# Replacements in an antibody against Mth938 domain-containing protein

Target, Mth938 domain-containing protein: MTSPEIASLSWGQMKVKGSNTTYKDCKVWPGGSRTWDWRETGTEHSPGVQPADVKEVVEKGVQTLVIGRGMSEALKVPSSTVEYLKKHGIDVRVLQTEQAVKEYNALVAQGVRVGGVFHSTC

Starting antibody Fv, numbered sequentially along each chain: VH: EVQLVQSGAEVKKPGESLKISCKGSGYRFKLFLMGWVRQMPGKGLEWMGLIDPLLSTTEYSPSFQGQVTISADKSITTAYLQWSSLKASDTAMYYCARGLGPSPSGGTSWGQGTLVTVSS VL: DIVMTQTPLSSPVTLGQPASISCRSSQSLYNPDFGYVLSWLQQRPGQPPRLLIYEASKRASGVPDRFSGSGAGTDFTLKISRVEAEDVGVYYCMQRLEEPYTFGGGTKVEIK

In silico complex, binder last:
């Protein structure tokens, strides 16, 4: 299964190729995507992205995981989450969401098994 | 204040080409999708498609796929709607609109419209 | 494509009286991130459309509180509690759930 391309990004909404759903917060992995529902994990902008937020994507089997931390970079990514990813042998990229989407799509074009979690508002 | 200012009315003959414009101001142009909507005389509204200025990607309604070209120039914050060969049935008012997707703020802005008249 | 069916086609109303416009979609308009992605637009004579209501029930900035939206699933309603002369125009519902975005046929509100 291949990683789907992100088809559009604008303030507060994203589309993933092959999905009819428009996302505000999005998880993406080889073969799929779904809403990244912060209520499932209790995530807030601070202290930020938790290991639980990325665990599902990790379990799908990825070489690289891209984190889009918001259009204004308001979403924190604590060191505990970065260390969790490193322990699983995953190359992690933490970027502002515009740059994160461009990096993710570049990795898709290279054939990398890339996943991500993206925040499209602040 | 978000403003969308469209190019002026056009009177054309069938078979001629046309490119109309929509200039956005008061916001970060690349962060919002720009859509185009047709309103035929005395009729309702029809979504034609959109452009994502950030990723330079377009989507078209199936009814308009292959009929028009949507494009943008980020350096001058302008979106375009273009026909290679106009038909009399293209006579309509054309609106650009920012934010027609499921925006969390509901922030939708409309241009003033461009009347295109195609007659022999 | 999601079909939007709007009733009535015309709603002549006495000044100061309420108006109610119905919109029905061919499928649920629910999105986990955005709720019911149904908007109401107003088009005054000779003017471009204007957003009134988004997410079925939320008023856009600058819209008077005499305008209210309600509904869920596939059935939605726009109400004007007391129609004023400036409310004359055509009202459209629009689904913003998935492309192609589609509109209802419109309801003309006019003063009788």
């Amino acid at each position: 299964m291949t990683s789907p391309e992100i088809a559009s990004l604008s303030w507060g909404q994203m589309k993933v190729k092959g999905s009819n759903t428009t996302y505000k917060d999005c998880k993406v992995w080889p073969g799929g995507s779904r809403t990244w529902d912060w209520r499932e994990t209790g995530t807030e902008h601070s202290p930020g992205v938790q290991p639980a937020d990325v665990k599902e994507v990790v379990e799908k089997g990825v070489q690289t995981l891209v984190i889009g931390r918001g259009m204004s970079e308001a979403l924190k990514v604590p060191s505990s989450t970065v260390e969790y990813l490193k322990k699983h042998g995953i190359d992690v990229r933490v970027l502002q969401t515009e740059q994160a989407v461009k990096e993710y799509n570049a990795l898709v074009a290279q054939g990398v098994r890339v996943g991500g979690v993206f925040h499209s508002t602040c | 204040e978000v403003q969308l200012v469209q190019s002026g009315a056009e009177v054309k003959k069938p078979g001629e080409s046309l490119k109309i414009s929509c200039k956005g101001s008061g916001y970060r142009f690349k962060l919002f999708l720009m859509g185009w909507v047709r309103q035929m005389p005395g009729k309702g509204l029809e979504w034609m498609g959109l452009i994502d200025p950030l990723l330079s990607t377009t989507e078209y309604s199936p009814s308009f796929q292959g009929q028009v070209t949507i494009s943008a120039d980020k350096s001058i914050t302008t979106a375009y709607l273009q026909w290679s060969s106009l038909k009399a049935s293209d006579t309509a008012m054309y609106y650009c609109a920012r934010g027609l997707g499921p925006s969390p703020s509901g922030g939708t802005s409309w241009g003033q419209g461009t009347l295109v008249t195609v007659s022999s | 494509d999601i079909v939007m069916t709007q009733t009535p086609l015309s709603s002549p109303v006495t000044l100061g009286q309420p108006a109610s416009i119905s919109c029905r979609s061919s499928q649920s308009l629910y999105n986990p991130d955005f709720g019911y992605v149904l908007s109401w637009l107003q088009q005054r004579p000779g003017q471009p459309p204007r957003l009134l209501i988004y997410e079925a029930s939320k008023r856009a900035s600058g819209v008077p509180d005499r305008f209210s939206g309600s509904g869920a699933g596939t059935d939605f309603t726009l109400k004007i509690s007391r129609v004023e002369a400036e409310d004359v125009g055509v009202y459209y519902c629009m689904q913003r759930l998935e492309e192609p975005y589609t509109f209802g046929g419109g309801t003309k509100v006019e003063i009788k």

All structures and effects on binding are computed, not measured.

## Heavy Lys30Arg + light Pro32Asp

Q: How does this mutant compare with the starting template?

A: Predicted affinity falls. In CDR-H1, arginine preserves lysine's salt bridge to target Glu98, but in CDR-L1, aspartate only grazes target Thr35, where proline packed. That lost packing may contribute. The template changes only when a mutant improves on it.

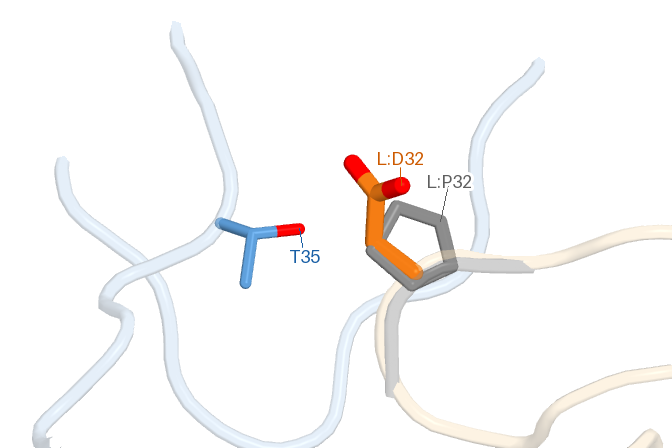
Light Pro32Asp is shown near target Thr35, with the old side chain gray, the new orange and target residues blue. The close-ups each come from a single predicted structure, whose polar contacts are dashed; some don't hold up in repeat predictions, and the text doesn't count them.

## Heavy Lys30Arg + heavy Leu33Phe

Q: What if both CDR-H1 side chains grow?

A: Predicted affinity falls sharply, and no reliable bound arrangement emerges. Phenylalanine may be too bulky where leucine rested against target Ser10, although there are no contacts to confirm this.

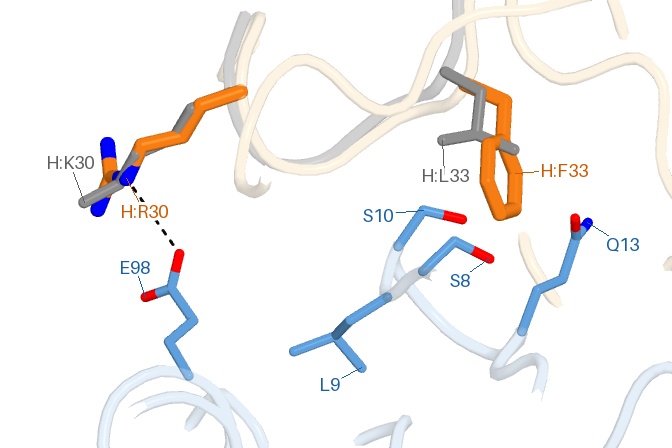
Heavy Lys30Arg + heavy Leu33Phe appear with target Ser10 and Glu98.

## Heavy Lys30Gln + heavy Leu31Tyr

Q: What follows when CDR-H1 loses a charge and gains a ring?

A: The pair is predicted to diminish binding greatly. Tyrosine retains the backbone hydrogen bond to target Trp11 and adds packing against Trp11 and Met71. Neutral glutamine loses the salt bridge to target Glu98, plausibly outweighing that gain.

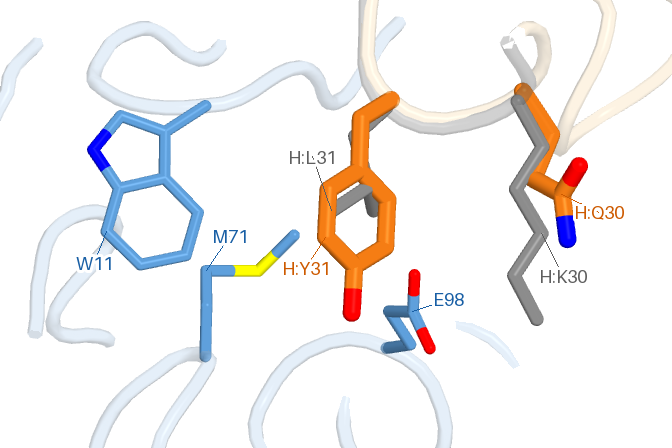
Heavy Lys30Gln + heavy Leu31Tyr appear with target Trp11, Met71 and Glu98.

## Heavy Gly106Glu + light Arg96Leu

Q: Does making CDR-H3 and CDR-L3 more negative matter?

A: Predicted affinity rises, and this mutant becomes the template. Neither position steadily touches the target before or after, but target Lys15 gains a salt bridge from light Glu99 and a hydrogen bond from light Tyr101. The benefit may be indirect, through charge or loop shape.

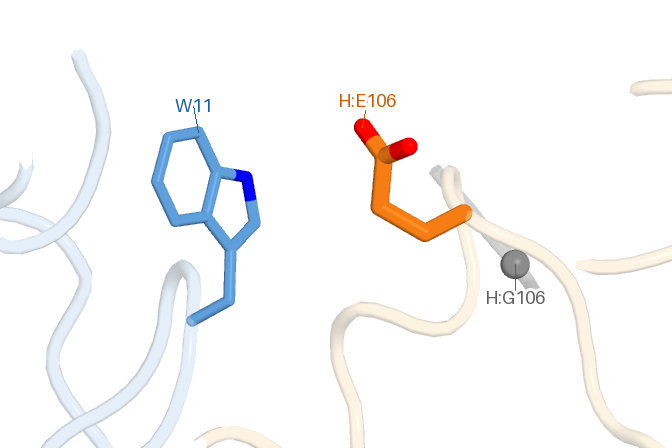
Heavy Gly106Glu is shown near target Trp11, with the old binder overlaid on the new pose.

## Heavy Phe32Gly + heavy Leu50Val

Q: What does trimming side chains in CDR-H1 and CDR-H2 do?

A: It is predicted to diminish binding. Glycine removes the ring lying against target Trp11, and valine loses leucine's faint contact with target Lys15. Extra packing by heavy Leu31 and Leu54 apparently cannot compensate.

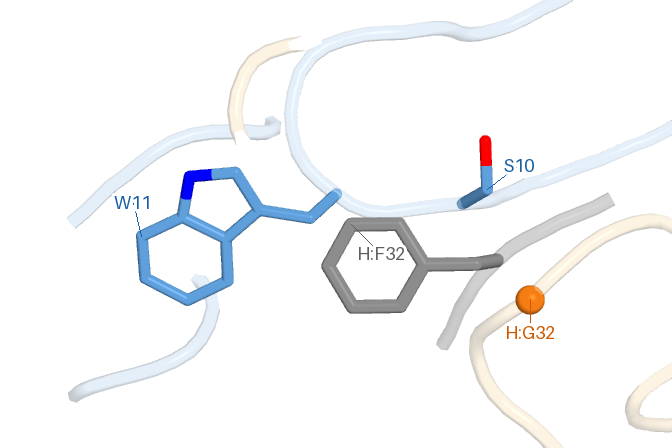
Heavy Phe32Gly is drawn with target Ser10 and Trp11.

## Heavy Leu54Ile + heavy Ser103Asn

Q: How do these conservative replacements fare?

A: They are predicted to boost binding, and both enter the template. In CDR-H2, isoleucine maintains packing against target Leu9 and Glu98. In CDR-H3, asparagine keeps the backbone hydrogen bond to target Gln13, adds a bond to the backbone of target Gly12, and packs against both. Its longer reach may explain the gain, though neither replacement is tested alone.

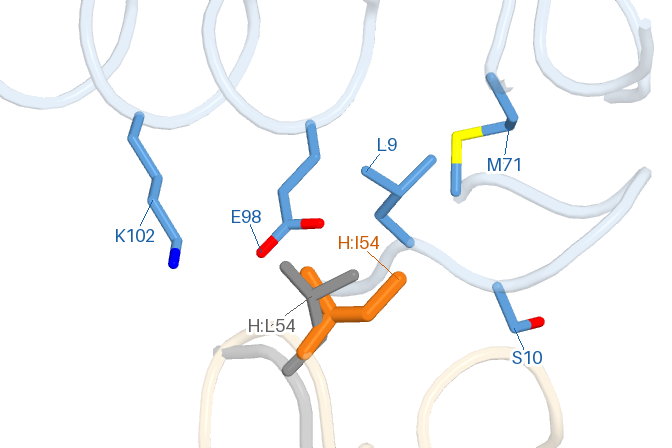
Heavy Leu54Ile is drawn with target Leu9 and Glu98.

## Heavy Asn103Ser + light Asp33Gly

Q: What if serine returns while CDR-L1 loses an acid?

A: Predicted affinity falls. Serine holds none of asparagine's contacts with target Gly12 and Gln13. Glycine gives up aspartate's hydrogen bonds to target Thr35 and the Lys24 backbone. Either loss could be responsible.

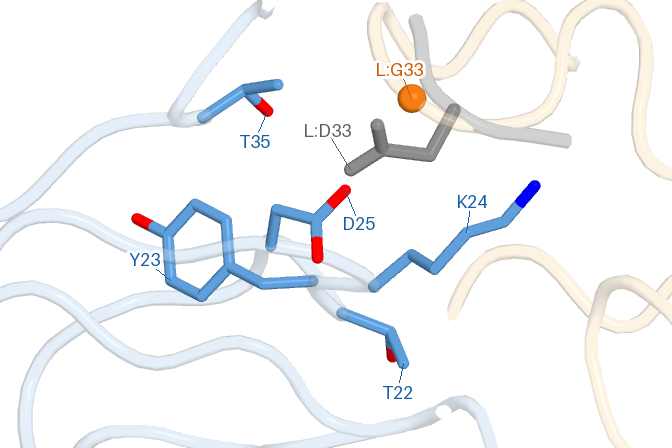
Light Asp33Gly appears with target Lys24, Asp25 and Thr35.

## Heavy Ile54Thr + light Phe34Ser

Q: How do small polar residues perform at these CDR-H2 and CDR-L1 positions?

A: Predicted affinity falls steeply, leaving no dependable model of the complex. Isoleucine had packed against target Leu9 and Glu98, and phenylalanine against target Thr22, Tyr23 and Lys24. Losing hydrophobic surface at both patches is a likely cause.

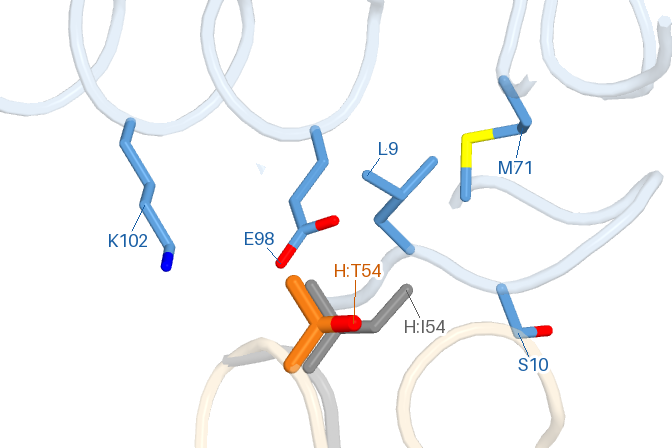
Heavy Ile54Thr appears with target Leu9 and Glu98.

## Heavy Leu31Pro + light Leu97Tyr

Q: What comes of replacing these CDR-H1 and CDR-L3 leucines?

A: Predicted affinity falls. Proline preserves the contacts with target Trp11 and adds Met71, while tyrosine, like leucine, only brushes target Asn20 and Thr22. The cost may lie nearby: heavy Lys30 loses its salt bridge to target Glu98, and light Asp33 its bond to target Thr35.

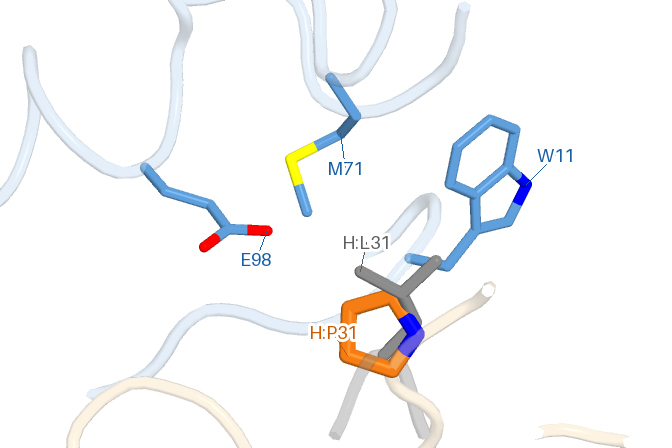
Heavy Leu31Pro is shown with target Trp11, Met71 and Glu98.

## Heavy Ile54Phe + light Phe34Gly

Q: What if CDR-H2 gains a ring while CDR-L1 loses one?

A: The exchange is predicted to diminish binding. Heavy Phe54 reaches target Lys102 as well as Leu9 and Glu98, but light Gly34 abandons target Thr22, Tyr23 and Lys24. Even a new salt bridge from heavy Arg28 to target Glu98 seems insufficient compensation.

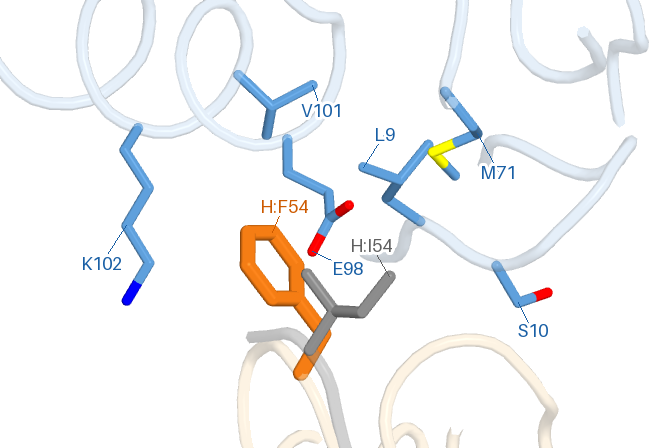
Heavy Ile54Phe is drawn with target Leu9, Glu98 and Lys102.

## Heavy Lys30Thr + heavy Asn103Glu

Q: How does this shift toward negative charge turn out?

A: Predicted affinity falls a long way. Glutamate forms a salt bridge with target Lys24 but loses the hydrogen bonds to target Gly12 and Gln13, while threonine forfeits the bridge to target Glu98. Where a charge sits probably matters more than net charge.

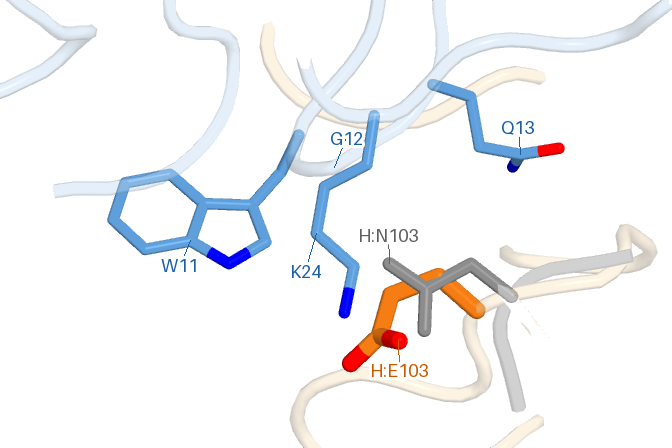
Heavy Asn103Glu appears with target Gly12, Gln13 and Lys24.

## Heavy Leu31Ile + heavy Thr57Leu

Q: What do these aliphatic replacements do?

A: They are predicted to diminish binding. Isoleucine keeps the contacts with target Trp11 and adds Met71. In CDR-H2, leucine packs against target Ala7 but lacks threonine's hydroxyl for bonding to its backbone, possibly a poor trade.

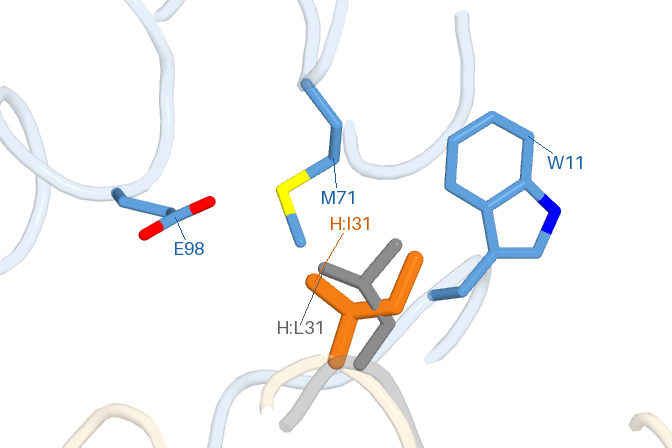
Heavy Leu31Ile is shown with target Trp11, Met71 and Glu98.

## Heavy Lys30Arg + light Phe34His

Q: What happens with a different base and a different ring?

A: Predicted affinity falls. Arginine keeps the salt bridge to target Glu98 and adds packing there. The smaller, more polar histidine retains target Lys24 but loses Thr22 and Tyr23. That may explain the drop, although arginine cannot be ruled out.

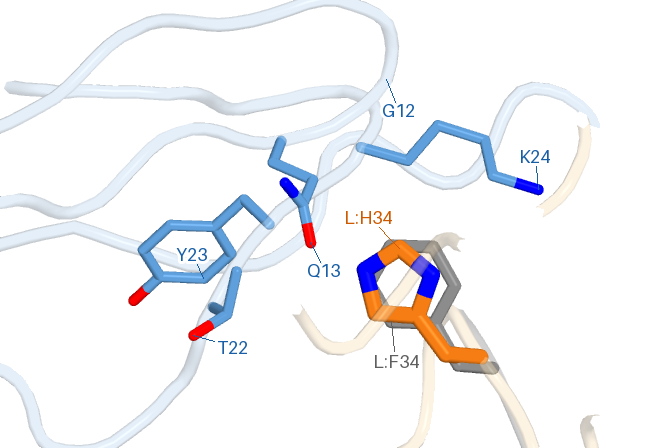
Light Phe34His is drawn with target Thr22, Tyr23 and Lys24.

## Heavy Gly99Asn + heavy Pro104Gln

Q: What is the effect of adding amides to CDR-H3?

A: Predicted affinity rises, so both join the template. Asparagine hydrogen-bonds to target Gln13, where glycine made no lasting contact. Glutamine, like proline, has no steady target partner. The new bond may help, as may altered loop shape or added packing of heavy Lys30 on target Glu98 and heavy Leu55 on target Ile6.

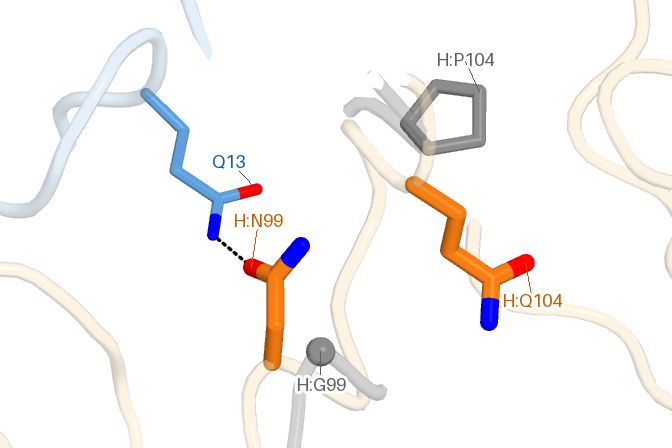
Heavy Gly99Asn + heavy Pro104Gln appear with target Gln13.

## Heavy Phe32Val + light Asn31His

Q: What if CDR-H1 gives up a ring and CDR-L1 acquires one?

A: This is predicted to diminish binding. Histidine keeps the hydrogen bond to the target Thr22 backbone and adds another to Thr21. However, valine loses target Trp11 and only skims Ser10, and light Phe34 leaves target Tyr23. Lost aromatic packing plausibly dominates.

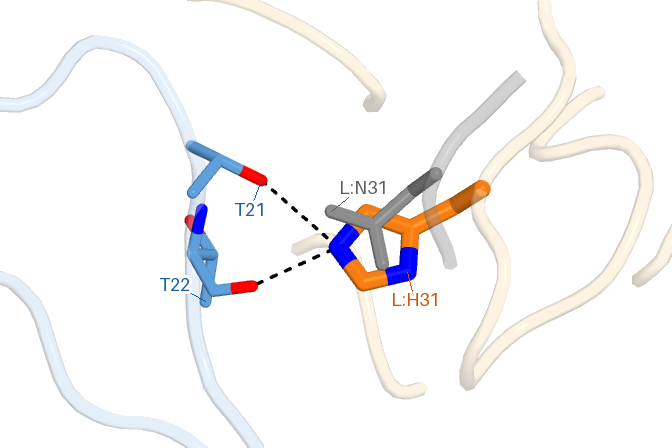
Light Asn31His is shown with target Thr21 and Thr22.

## Light Asp33Ile + light Phe34Leu

Q: How does a more aliphatic CDR-L1 fare?

A: Predicted affinity falls sharply. Isoleucine touches target Lys24 and Thr35 without aspartate's hydrogen bonds, and leucine sustains none of the ring's packing. Hydrophobicity alone appears insufficient here.

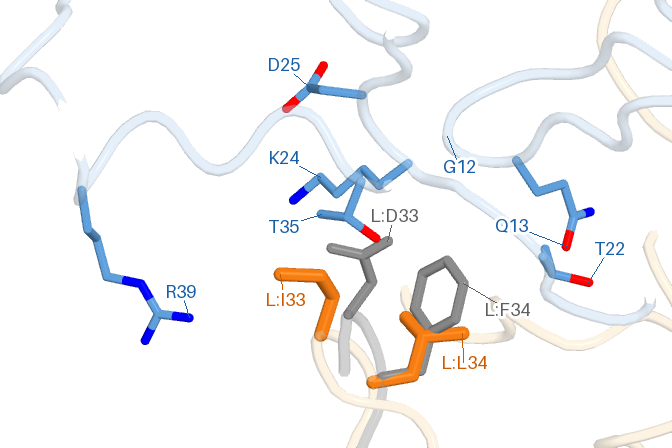
Light Asp33Ile + light Phe34Leu appear with target Thr22, Lys24 and Thr35.

## What the target wants

The best design carries heavy Leu54Ile + Gly99Asn + Ser103Asn + Pro104Gln + Gly106Glu and light Arg96Leu. Its modelled interface is confident, and its predicted affinity is far above that of the start.

Final sequence: VH: EVQLVQSGAEVKKPGESLKISCKGSGYRFKLFLMGWVRQMPGKGLEWMGLIDPILSTTEYSPSFQGQVTISADKSITTAYLQWSSLKASDTAMYYCARNLGPNQSEGTSWGQGTLVTVSS VL: DIVMTQTPLSSPVTLGQPASISCRSSQSLYNPDFGYVLSWLQQRPGQPPRLLIYEASKRASGVPDRFSGSGAGTDFTLKISRVEAEDVGVYYCMQLLEEPYTFGGGTKVEIK

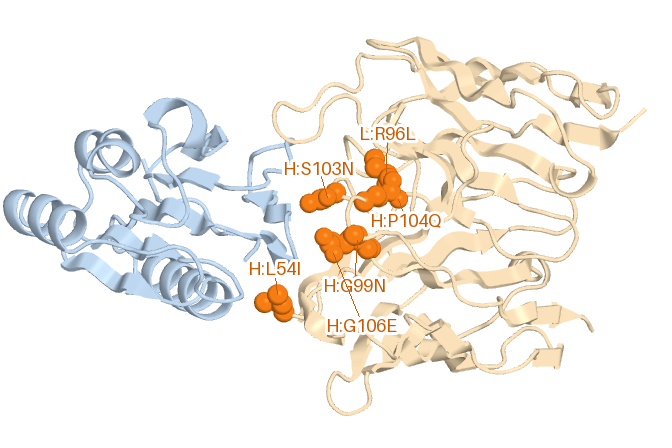
The whole final complex shows the target in pale blue, the binder in pale orange and side chains differing from the start as orange spheres.

The predictions favor aromatic rings at heavy 32, against target Trp11, and light 34, against target Thr22 to Lys24, with phenylalanine preferred at both. Aliphatic heavy Leu33, Ile54 and Leu55 cover the target's strand around Leu9 and its helix around Val101.

They also favor well-placed polar partners: heavy Lys30 for target Glu98, light Glu99 for target Lys15, heavy Asn99 and Asn103 around target Gln13, heavy Thr57 for the target Ala7 backbone, and light Asp33 for target Lys24 and Thr35.

Because replacements come in pairs, individual preferences remain inferences. Still, the predictions argue against shrinking the rings, neutralizing heavy Lys30, or trading hydrogen bonds for extra hydrophobic contact.